# Designing a minibinder against a Vibrio acyl-CoA synthetase

Target, an acyl-CoA synthetase from Vibrio (possibly a single domain of it): MKRLITLTSTMLLATSAFASSFVNISGEQNISAGSFDSKTAAYEAGFNLKDSMQDMSQAERKNEFATLGYSHVGDIKLDDFKVKVEEYASNRGEVKYRSILNFDYQFKAKQKD

Starting binder: SRLERELERASERGIRQGLNPFQIILIVKEIMKRKKSKKSTRYAWRIIRRVKQRVQRQQRQQQ

Computed backbone of the complex, before any changes:
Amino acid sequence: MKRLITLTSTMLLATSAFASSFVNISGEQNISAGSFDSKTAAYEAGFNLKDSMQDMSQAERKNEFATLGYSHVGDIKLDDFKVKVEEYASNRGEVKYRSILNFDYQFKAKQKD
Amino acid sequence: SRLERELERASERGIRQGLNPFQIILIVKEIMKRKKSKKSTRYAWRIIRRVKQRVQRQQRQQQ
């Protein structure tokens, strides 16, 4: 298995003065689609992952994206997908290409105590 | 079905090895491609979710 898992999330929180205490949650996330011997394979894997994520139902999105600490989670929107390919070598003479899918996410929710 | 059981076994192995679902979806889709399946990516996600929930229930019973 030559795939690496890299998950980096940046969360921005906007608080409404609304009586309901709903907040808008947005952020940016990176997900590894694996490591490959060529750039072509790395890009293909990244776009395959993008396509797979766009086919997720809201139930699946809520199950896989961290909504910990929130209730009444609304629909999760994913957009601005980019596939990044990073060249690296862990061993002398062994160049590899890491595929990373970057995207934005957003949803509305209430904060749990 | 035989395909469905194979996808469930692959999903379970991935989950128990600590792979996240985004790694697992790529594995499952490669199996479907190799078997020339016409099933959708949404079907693959449904399989993964079912297996993840089953494994989580089993782990809670062991704690």
């Amino acid at each position: 298995m030559k795939r690496l898992i890299t998950l980096t999330s940046t969360m921005l929180l906007a608080t409404s003065a609304f009586a309901s205490s709903f907040v808008n949650i947005s952020g940016e996330q990176n997900i590894s689609a694996g490591s490959f011997d060529s750039k072509t394979a790395a890009y293909e894997a990244g776009f395959n992952l993008k396509d797979s994520m766009q086919d997720m139902s809201q139930a699946e999105r809520k199950n896989e994206f961290a909504t910990l600490g929130y209730s009444h989670v609304g629909d999760i929107k994913l957009d601005d997908f980019k596939v990044k390919v990073e060249e690296y070598a862990s061993n002398r003479g062994e160049v590899k290409y890491r595929s990373i899918l970057n995207f934005d996410y957003q949803f509305k929710a209430k904060q749990k105590d | 079905s035989r395909l469905e059981r194979e996808l469930e076994r692959a999903s379970e192995r991935g989950i128990r090895q600590g792979l996240n679902p985004f790694q697992i979806i790529l594995i499952v889709k490669e199996i479907m491609k190799r078997k020339k399946s016409k099933k959708s990516t949404r079907y693959a996600w449904r399989i993964i979710r079912r297996v993840k929930q089953r494994v989580q229930r089993q782990q809670r019973q062991q704690q």

All structures here were computed, and each reported effect rests on a model's assessment of the interface, with nothing measured.

## The binder's helices and loops

Trial 1 combined L19G in a binder loop, F22I in helix 2 and R42E in helix 3. The starting design, the first baseline, could not be placed reliably on the target, so the old residues had no dependable contacts. The set was predicted to destabilize the complex and was dropped. The variant's position was also uncertain, leaving no structural explanation.

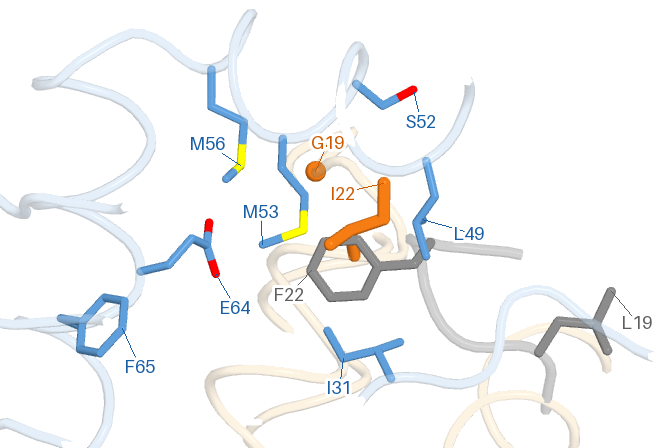
F22I and L19G with target residues including I31, L49, M53 and F65, with old side chains in gray, new ones in orange and the target's residues in blue. Throughout, dashed lines are the polar contacts of just the one model drawn; a bond that most other predictions lack is treated as absent in the text.

Trial 2 made K52L in helix 3, replacing a lysine that had no assignable partner. This was predicted to destabilize the complex, and the baseline stood. The lost positive charge may have mattered, but neither design docked convincingly enough to show how.

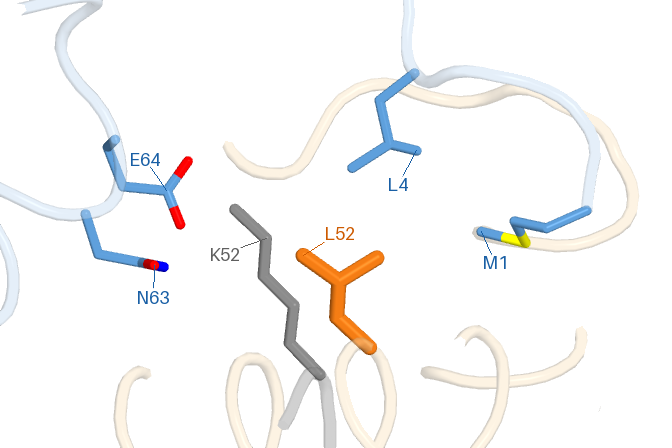
K52L with target residues M1, L4, N63 and E64.

Trial 3 put one mutation in each helix, L7I, I24T and Y43W, at positions with no established contacts. Predicted stability was essentially unchanged, and the set was not kept. The binder still had no settled place on the target.

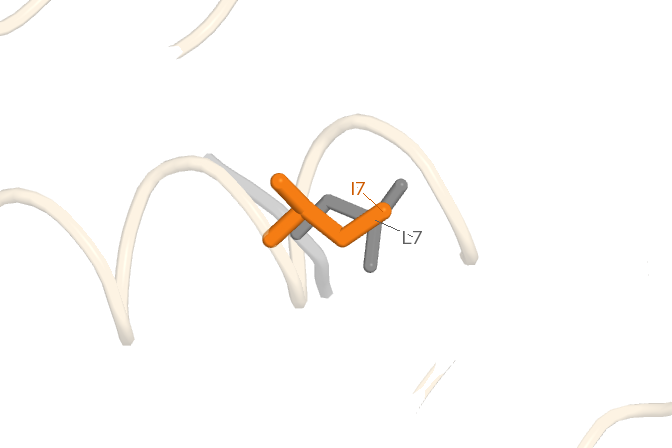
L7I, with no target residue close enough to draw.

Trial 4 made K35L in helix 2, where the lysine likewise had no known partner. The mutation was predicted to stabilize the complex and entered the baseline. The binder now took a definite position, yet L35 made no consistent contact with the target. Leucine favors helices and may have steadied the binder's own fold, but the contacts did not explain the gain.

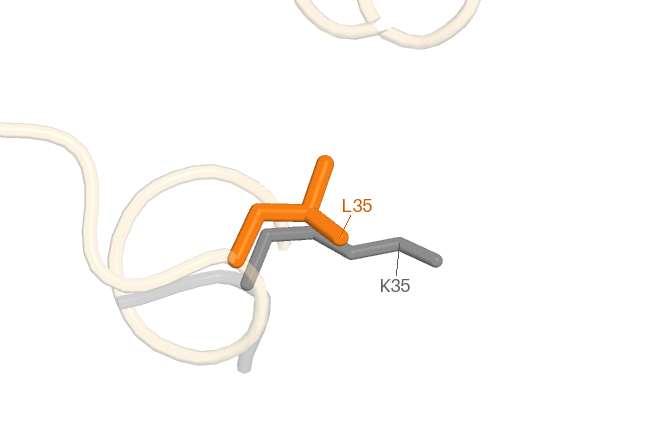
K35L, with no target residue within drawing range.

## Helices 2 and 3 around target E64

Trial 5 combined P21E, F22Y and K52R. The binder's P21 had rested against target E64, and its K52 had formed a salt bridge with the same glutamate. Its F22 had sat among the target's hydrophobic I31, L49, M53, M56 and F65. The combination was predicted to destabilize the complex severely and was discarded. The binder could no longer be placed with confidence. A new glutamate beside target E64 may have been repelled, although no mutation was isolated.

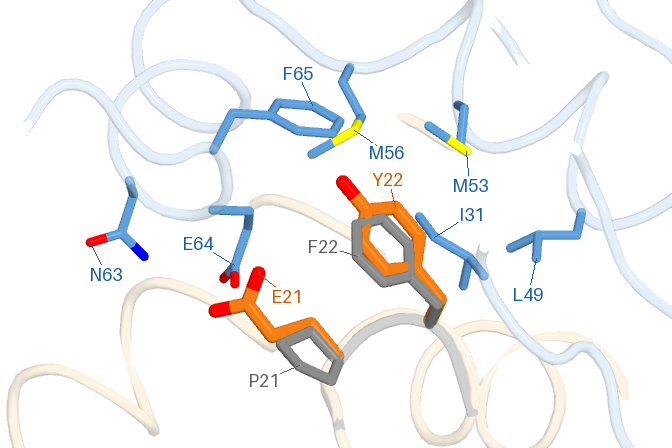
F22Y and P21E laid onto the earlier pose, with target residues including I31, L49, M53 and E64.

Trial 6 made R49F in helix 3, where the arginine had lain against target E60. A large stabilization of the complex was predicted, and F49 joined L35 in the baseline. The ring covered target M56, E60, N63 and E64. Elsewhere on the binder, R42 gained a salt bridge to target E60, K52 gained a hydrogen bond to target N63, and W45 moved from target E60 to D55. Although this patch was acidic, its methionine and the carbon portions of its polar side chains probably offered a good surface for a flat, nonpolar ring.

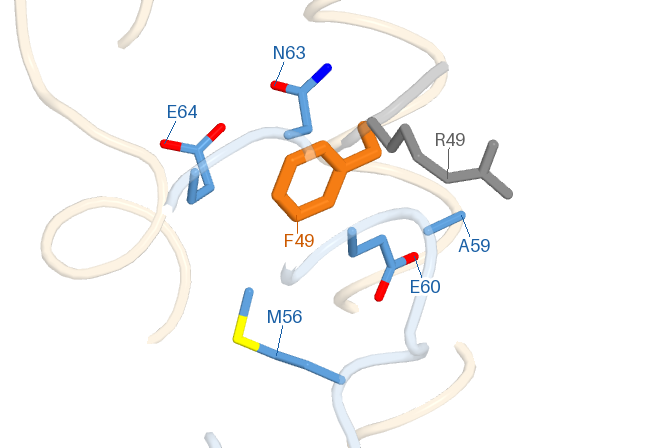
R49F with target residues M56, A59, E60, N63 and E64.

Trial 7 changed three helix 3 residues through R42K, F49N and K52E. R42 had bonded to target E60 and the backbone of D55, F49 had covered the patch around target M56, and K52 had engaged target N63 and E64. Together the mutations were predicted to destabilize the complex greatly, and none was kept. No dependable binding position remained. Losing the ring and putting a negative charge opposite target E64 were both plausible causes.

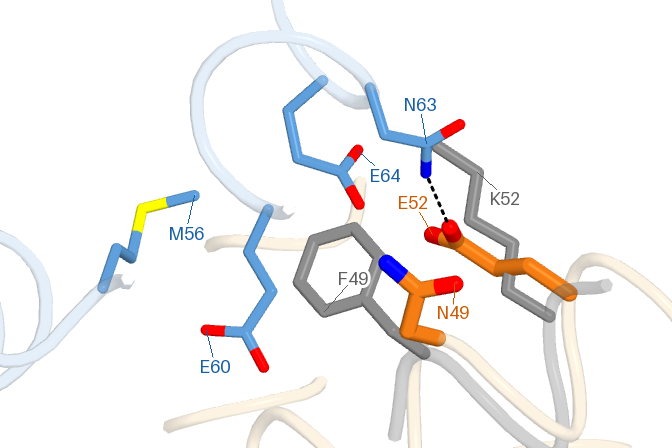
F49N and K52E with target residues M56, E60, N63 and E64.

Trial 8 introduced P21N, Q23F and F49V. P21 had leaned on target E64, Q23 had only grazed target S32, and F49 had spanned target M56, E60, N63 and E64. The prediction was a much less stable complex, so the baseline stayed. The variant's placement was unreliable. Valine may have been too short to replace the ring, and it suits helices poorly, but the helix 2 mutations could also have contributed.

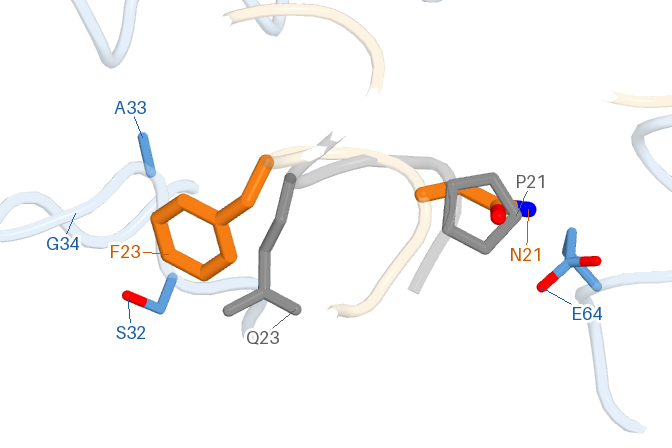
Q23F and P21N laid onto the earlier pose, with target residues S32, A33, G34 and E64.

## The hydrophobic patch and its surroundings

Trial 9 tested F22Y alone. The phenylalanine had contacted target I31, L49, M53, M56, E64 and F65. Adding the hydroxyl was predicted to destabilize the complex, and the baseline kept F22. The tyrosine held the other contacts but lost target L49 and F65. In this setting its hydroxyl found no hydrogen-bond partner on the target, which may have made the ring harder to bury.

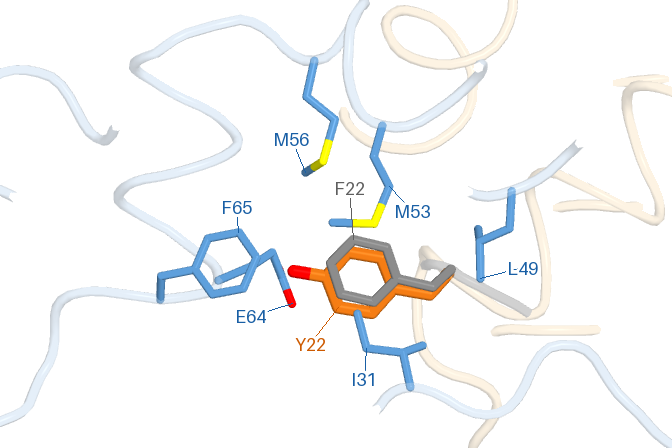
F22Y with target residues I31, L49, M53, M56, E64 and F65.

Trial 10 combined L26F, F49D and K52F. In helix 2, L26 had fitted against target A33, N48 and L49. In helix 3, the binder's F49 and K52 had shared target N63 and E64, with F49 also reaching M56 and E60. The trio was predicted to destabilize the complex sharply and was set aside. The model lost confidence in where the binder sat. Aspartate between target glutamates, a missing salt bridge and crowding at position 26 could each have played a part.

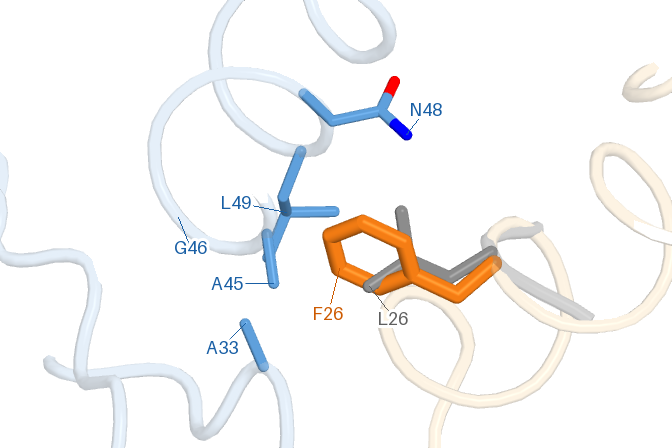
L26F laid onto the earlier pose, with target residues A33, A45, G46, N48 and L49.

Trial 11 made K36G at a binder loop position with no lasting target contact. It was predicted neither to stabilize nor to destabilize the complex appreciably, and K36 was retained. Glycine also stayed clear of the target, consistent with a position outside the interface.

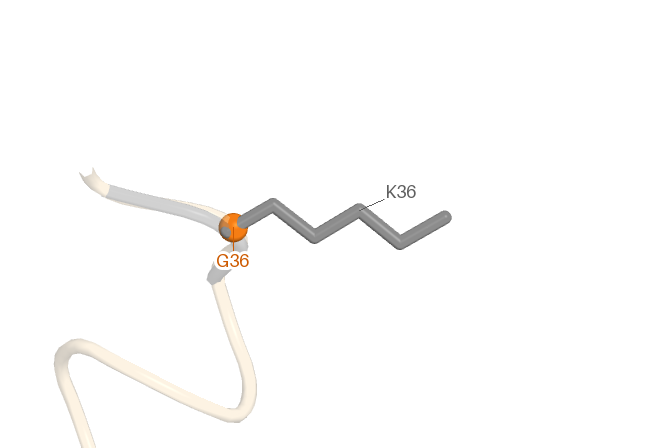
K36G, with the old binder laid onto the new pose and no target residue near enough to draw.

Trial 12 brought together Q23E, F49R and K52R. Q23 had brushed target S32, F49 had lain across the patch from target M56 to E64, and K52 had bonded to target N63 and E64. A steep loss of stability was predicted, and the baseline held. The variant had no well-defined position. Restoring R49 presumably gave up the gain of trial 6, but an earlier baseline had docked with that arginine, so Q23E or K52R probably added to the damage.

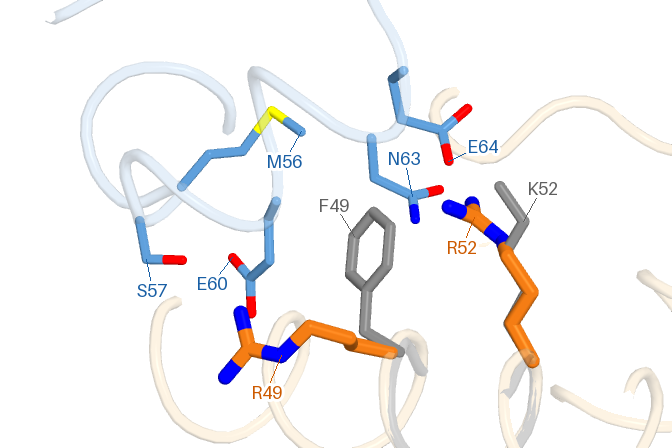
F49R and K52R laid onto the earlier pose, with target residues M56, S57, E60, N63 and E64.

Trial 13 combined F22Y with V28A and E30D, all in helix 2. F22 had occupied the hydrophobic patch around target I31, L49, M53, M56 and F65, whereas V28 and E30 had made no persistent target contact. The set was predicted to stabilize the complex, and all three mutations passed into the baseline. Y22 no longer reached target F65, but it kept target L49 and formed a hydrogen bond to E64. The binder's N20 gained a hydrogen bond to the backbone of target S32, its Q23 settled against target A33, and its L26 shifted from target A33 to A45. P21 left target E64, and F49 left target N63.

Since F22Y alone had been unfavorable on the same baseline, the difference lay with V28A, E30D or both. Neither new residue touched the target consistently, so they may have adjusted helix 2 enough for the tyrosine's hydroxyl to find a partner.

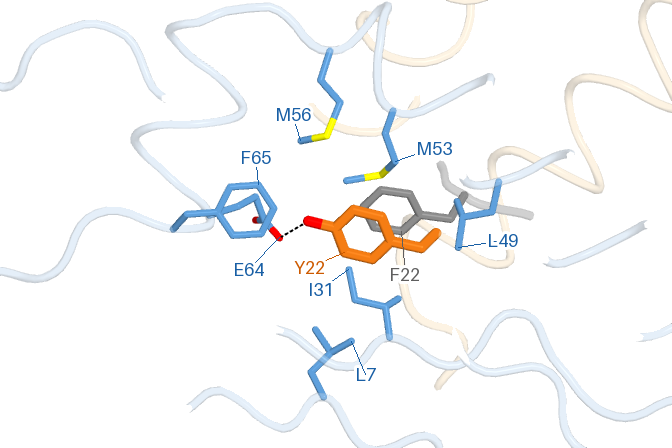
F22Y with target residues including I31, L49, M53, M56 and E64.

## The interface's center and edges

Trial 14 made Q58R near the end of helix 3, where the glutamine had no regular target contact. The predicted stability of the complex hardly moved, and the mutation was left out. Arginine found no steady partner either, so the extra charge seemed too remote to help.

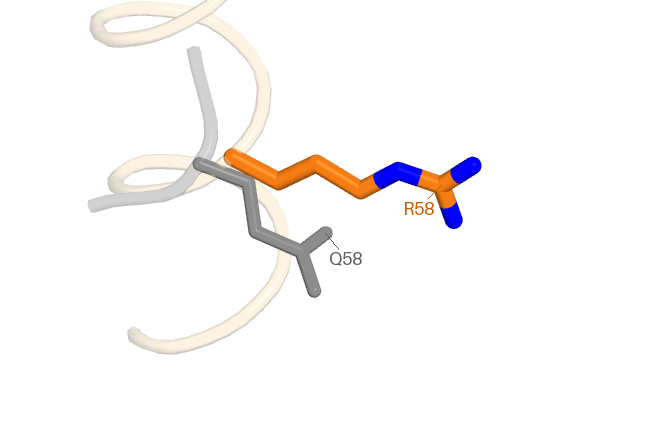
Q58R, with no target residue close enough to show.

Trial 15 made Y22A, removing a ring that had contacted target I31, L49, M53 and M56 and hydrogen-bonded to E64. The mutation was predicted to destabilize the complex, and Y22 stayed. Alanine reached only target I31. The new contacts that the binder's N20, Q23 and L26 had made in trial 13 disappeared, while some older ones returned, including F49 against target N63. The binder still docked, but the ring had apparently both filled the patch and helped set the position of helix 2.

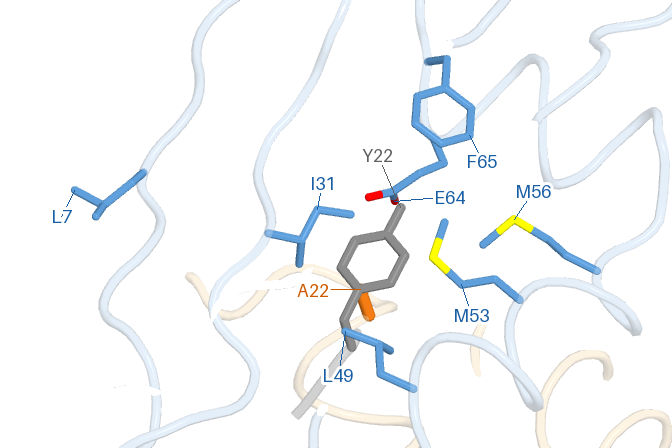
Y22A with target residues including I31, L49, M53, M56 and E64.

Trial 16 combined Q17D in helix 1 with R42Q and K52L in helix 3. Q17 had no stable target contact, R42 by now only skimmed target D55, M56 and S57, and K52 retained its salt bridge to target E64. These mutations were predicted to destabilize the complex heavily and were not adopted. The binder's placement became uncertain. All three made it less positive, which probably suited this acidic stretch poorly. K52L, unfavorable alone in trial 2, was a reasonable suspect, though it was not isolated here.

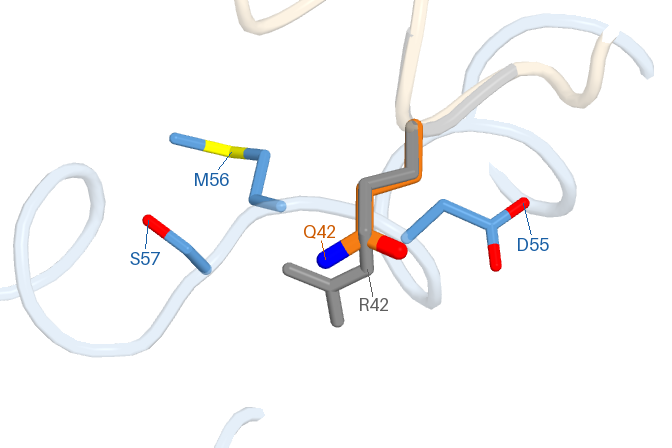
R42Q laid onto the earlier pose, with target residues D55, M56 and S57.

Trial 17 made R46F in helix 3, where the arginine had only a glancing contact with target E60. The complex was predicted to be about as stable as before, and the baseline was unchanged. Phenylalanine was just as marginal against E60. The same substitution had helped at position 49, but here the ring seemed to have little surface to cover.

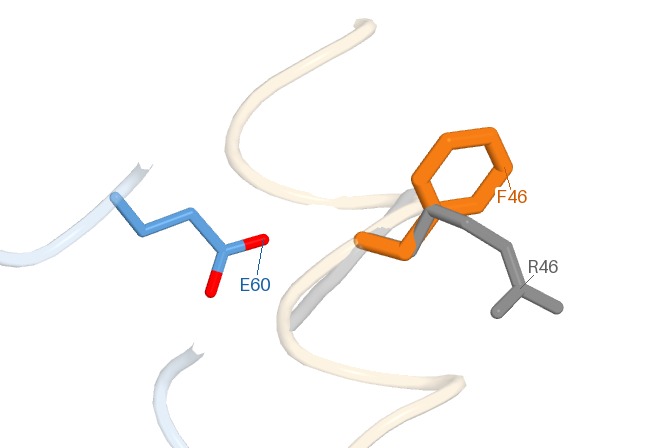
R46F with target residue E60.

Trial 18 made Y22K, replacing the tyrosine that lay on target I31, L49, M53 and M56 and bonded to E64. The predicted destabilization was large, and the baseline kept Y22. Unlike the alanine variant, this one could not be docked reliably. Burying a charge among hydrophobic side chains was probably costlier than leaving the space empty, even with target E64 nearby.

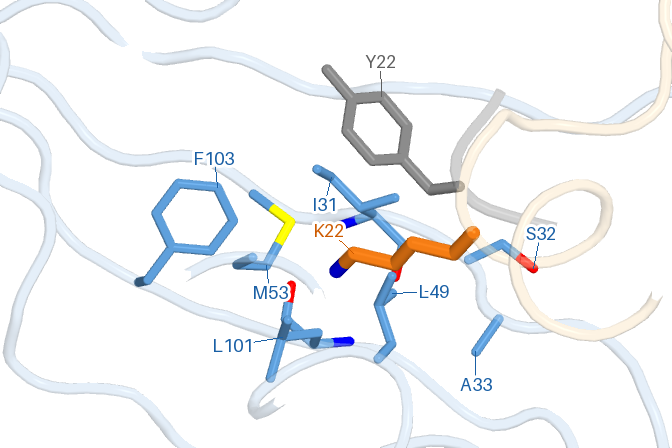
Y22K laid onto the earlier pose, with target residues including I31, L49, M53, L101 and F103.

## The complex as a whole

The best design was the baseline set in trial 13, carrying F22Y, V28A, E30D, K35L and R49F. It was predicted to form a far more stable complex than the starting design, with a confidently modelled interface.

Final binder: SRLERELERASERGIRQGLNPYQIILIAKDIMKRLKSKKSTRYAWRIIFRVKQRVQRQQRQQQ

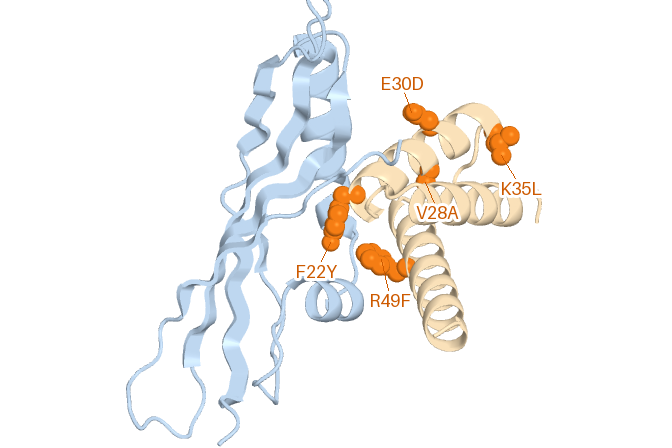
The whole final complex, with the target in pale blue, the binder in pale orange and the side chains that differ from the start as orange spheres.

The predictions favored two aromatic anchors on the binder. Position 22 needed a ring against target I31, L49, M53 and M56, and tyrosine was favored only alongside V28A and E30D, where it hydrogen-bonded to target E64. Position 49 did best with phenylalanine across target M56, E60 and E64. Beside it, lysine at 52 supplied a salt bridge to target E64. Every variant replacing that lysine fared worse, although most carried other mutations too.

Supporting contacts were modelled but never tested singly. The binder's I25 and L26 provided nonpolar packing, against target S52 and against target A45, N48 and L49 respectively. Its T41 and W45 lay on target S52 and D55, with W45 also reaching M56 and bonding to the S52 backbone. At the target's strand, N20 bonded to the backbone of S32 and Q23 rested on A33 and G34, while the binder's K29 bonded to target N48 and S52.

The predictions argued against a small or positively charged residue at binder position 22 and, less directly, against losing the ring at 49 or placing acidic residues opposite target E60 and E64. The mutations tried at binder positions 36, 46 and 58 offered nothing. Positions without target contact still deserved attention, however, since the predictions favored leucine at 35 and, together with Y22, alanine at 28 and aspartate at 30.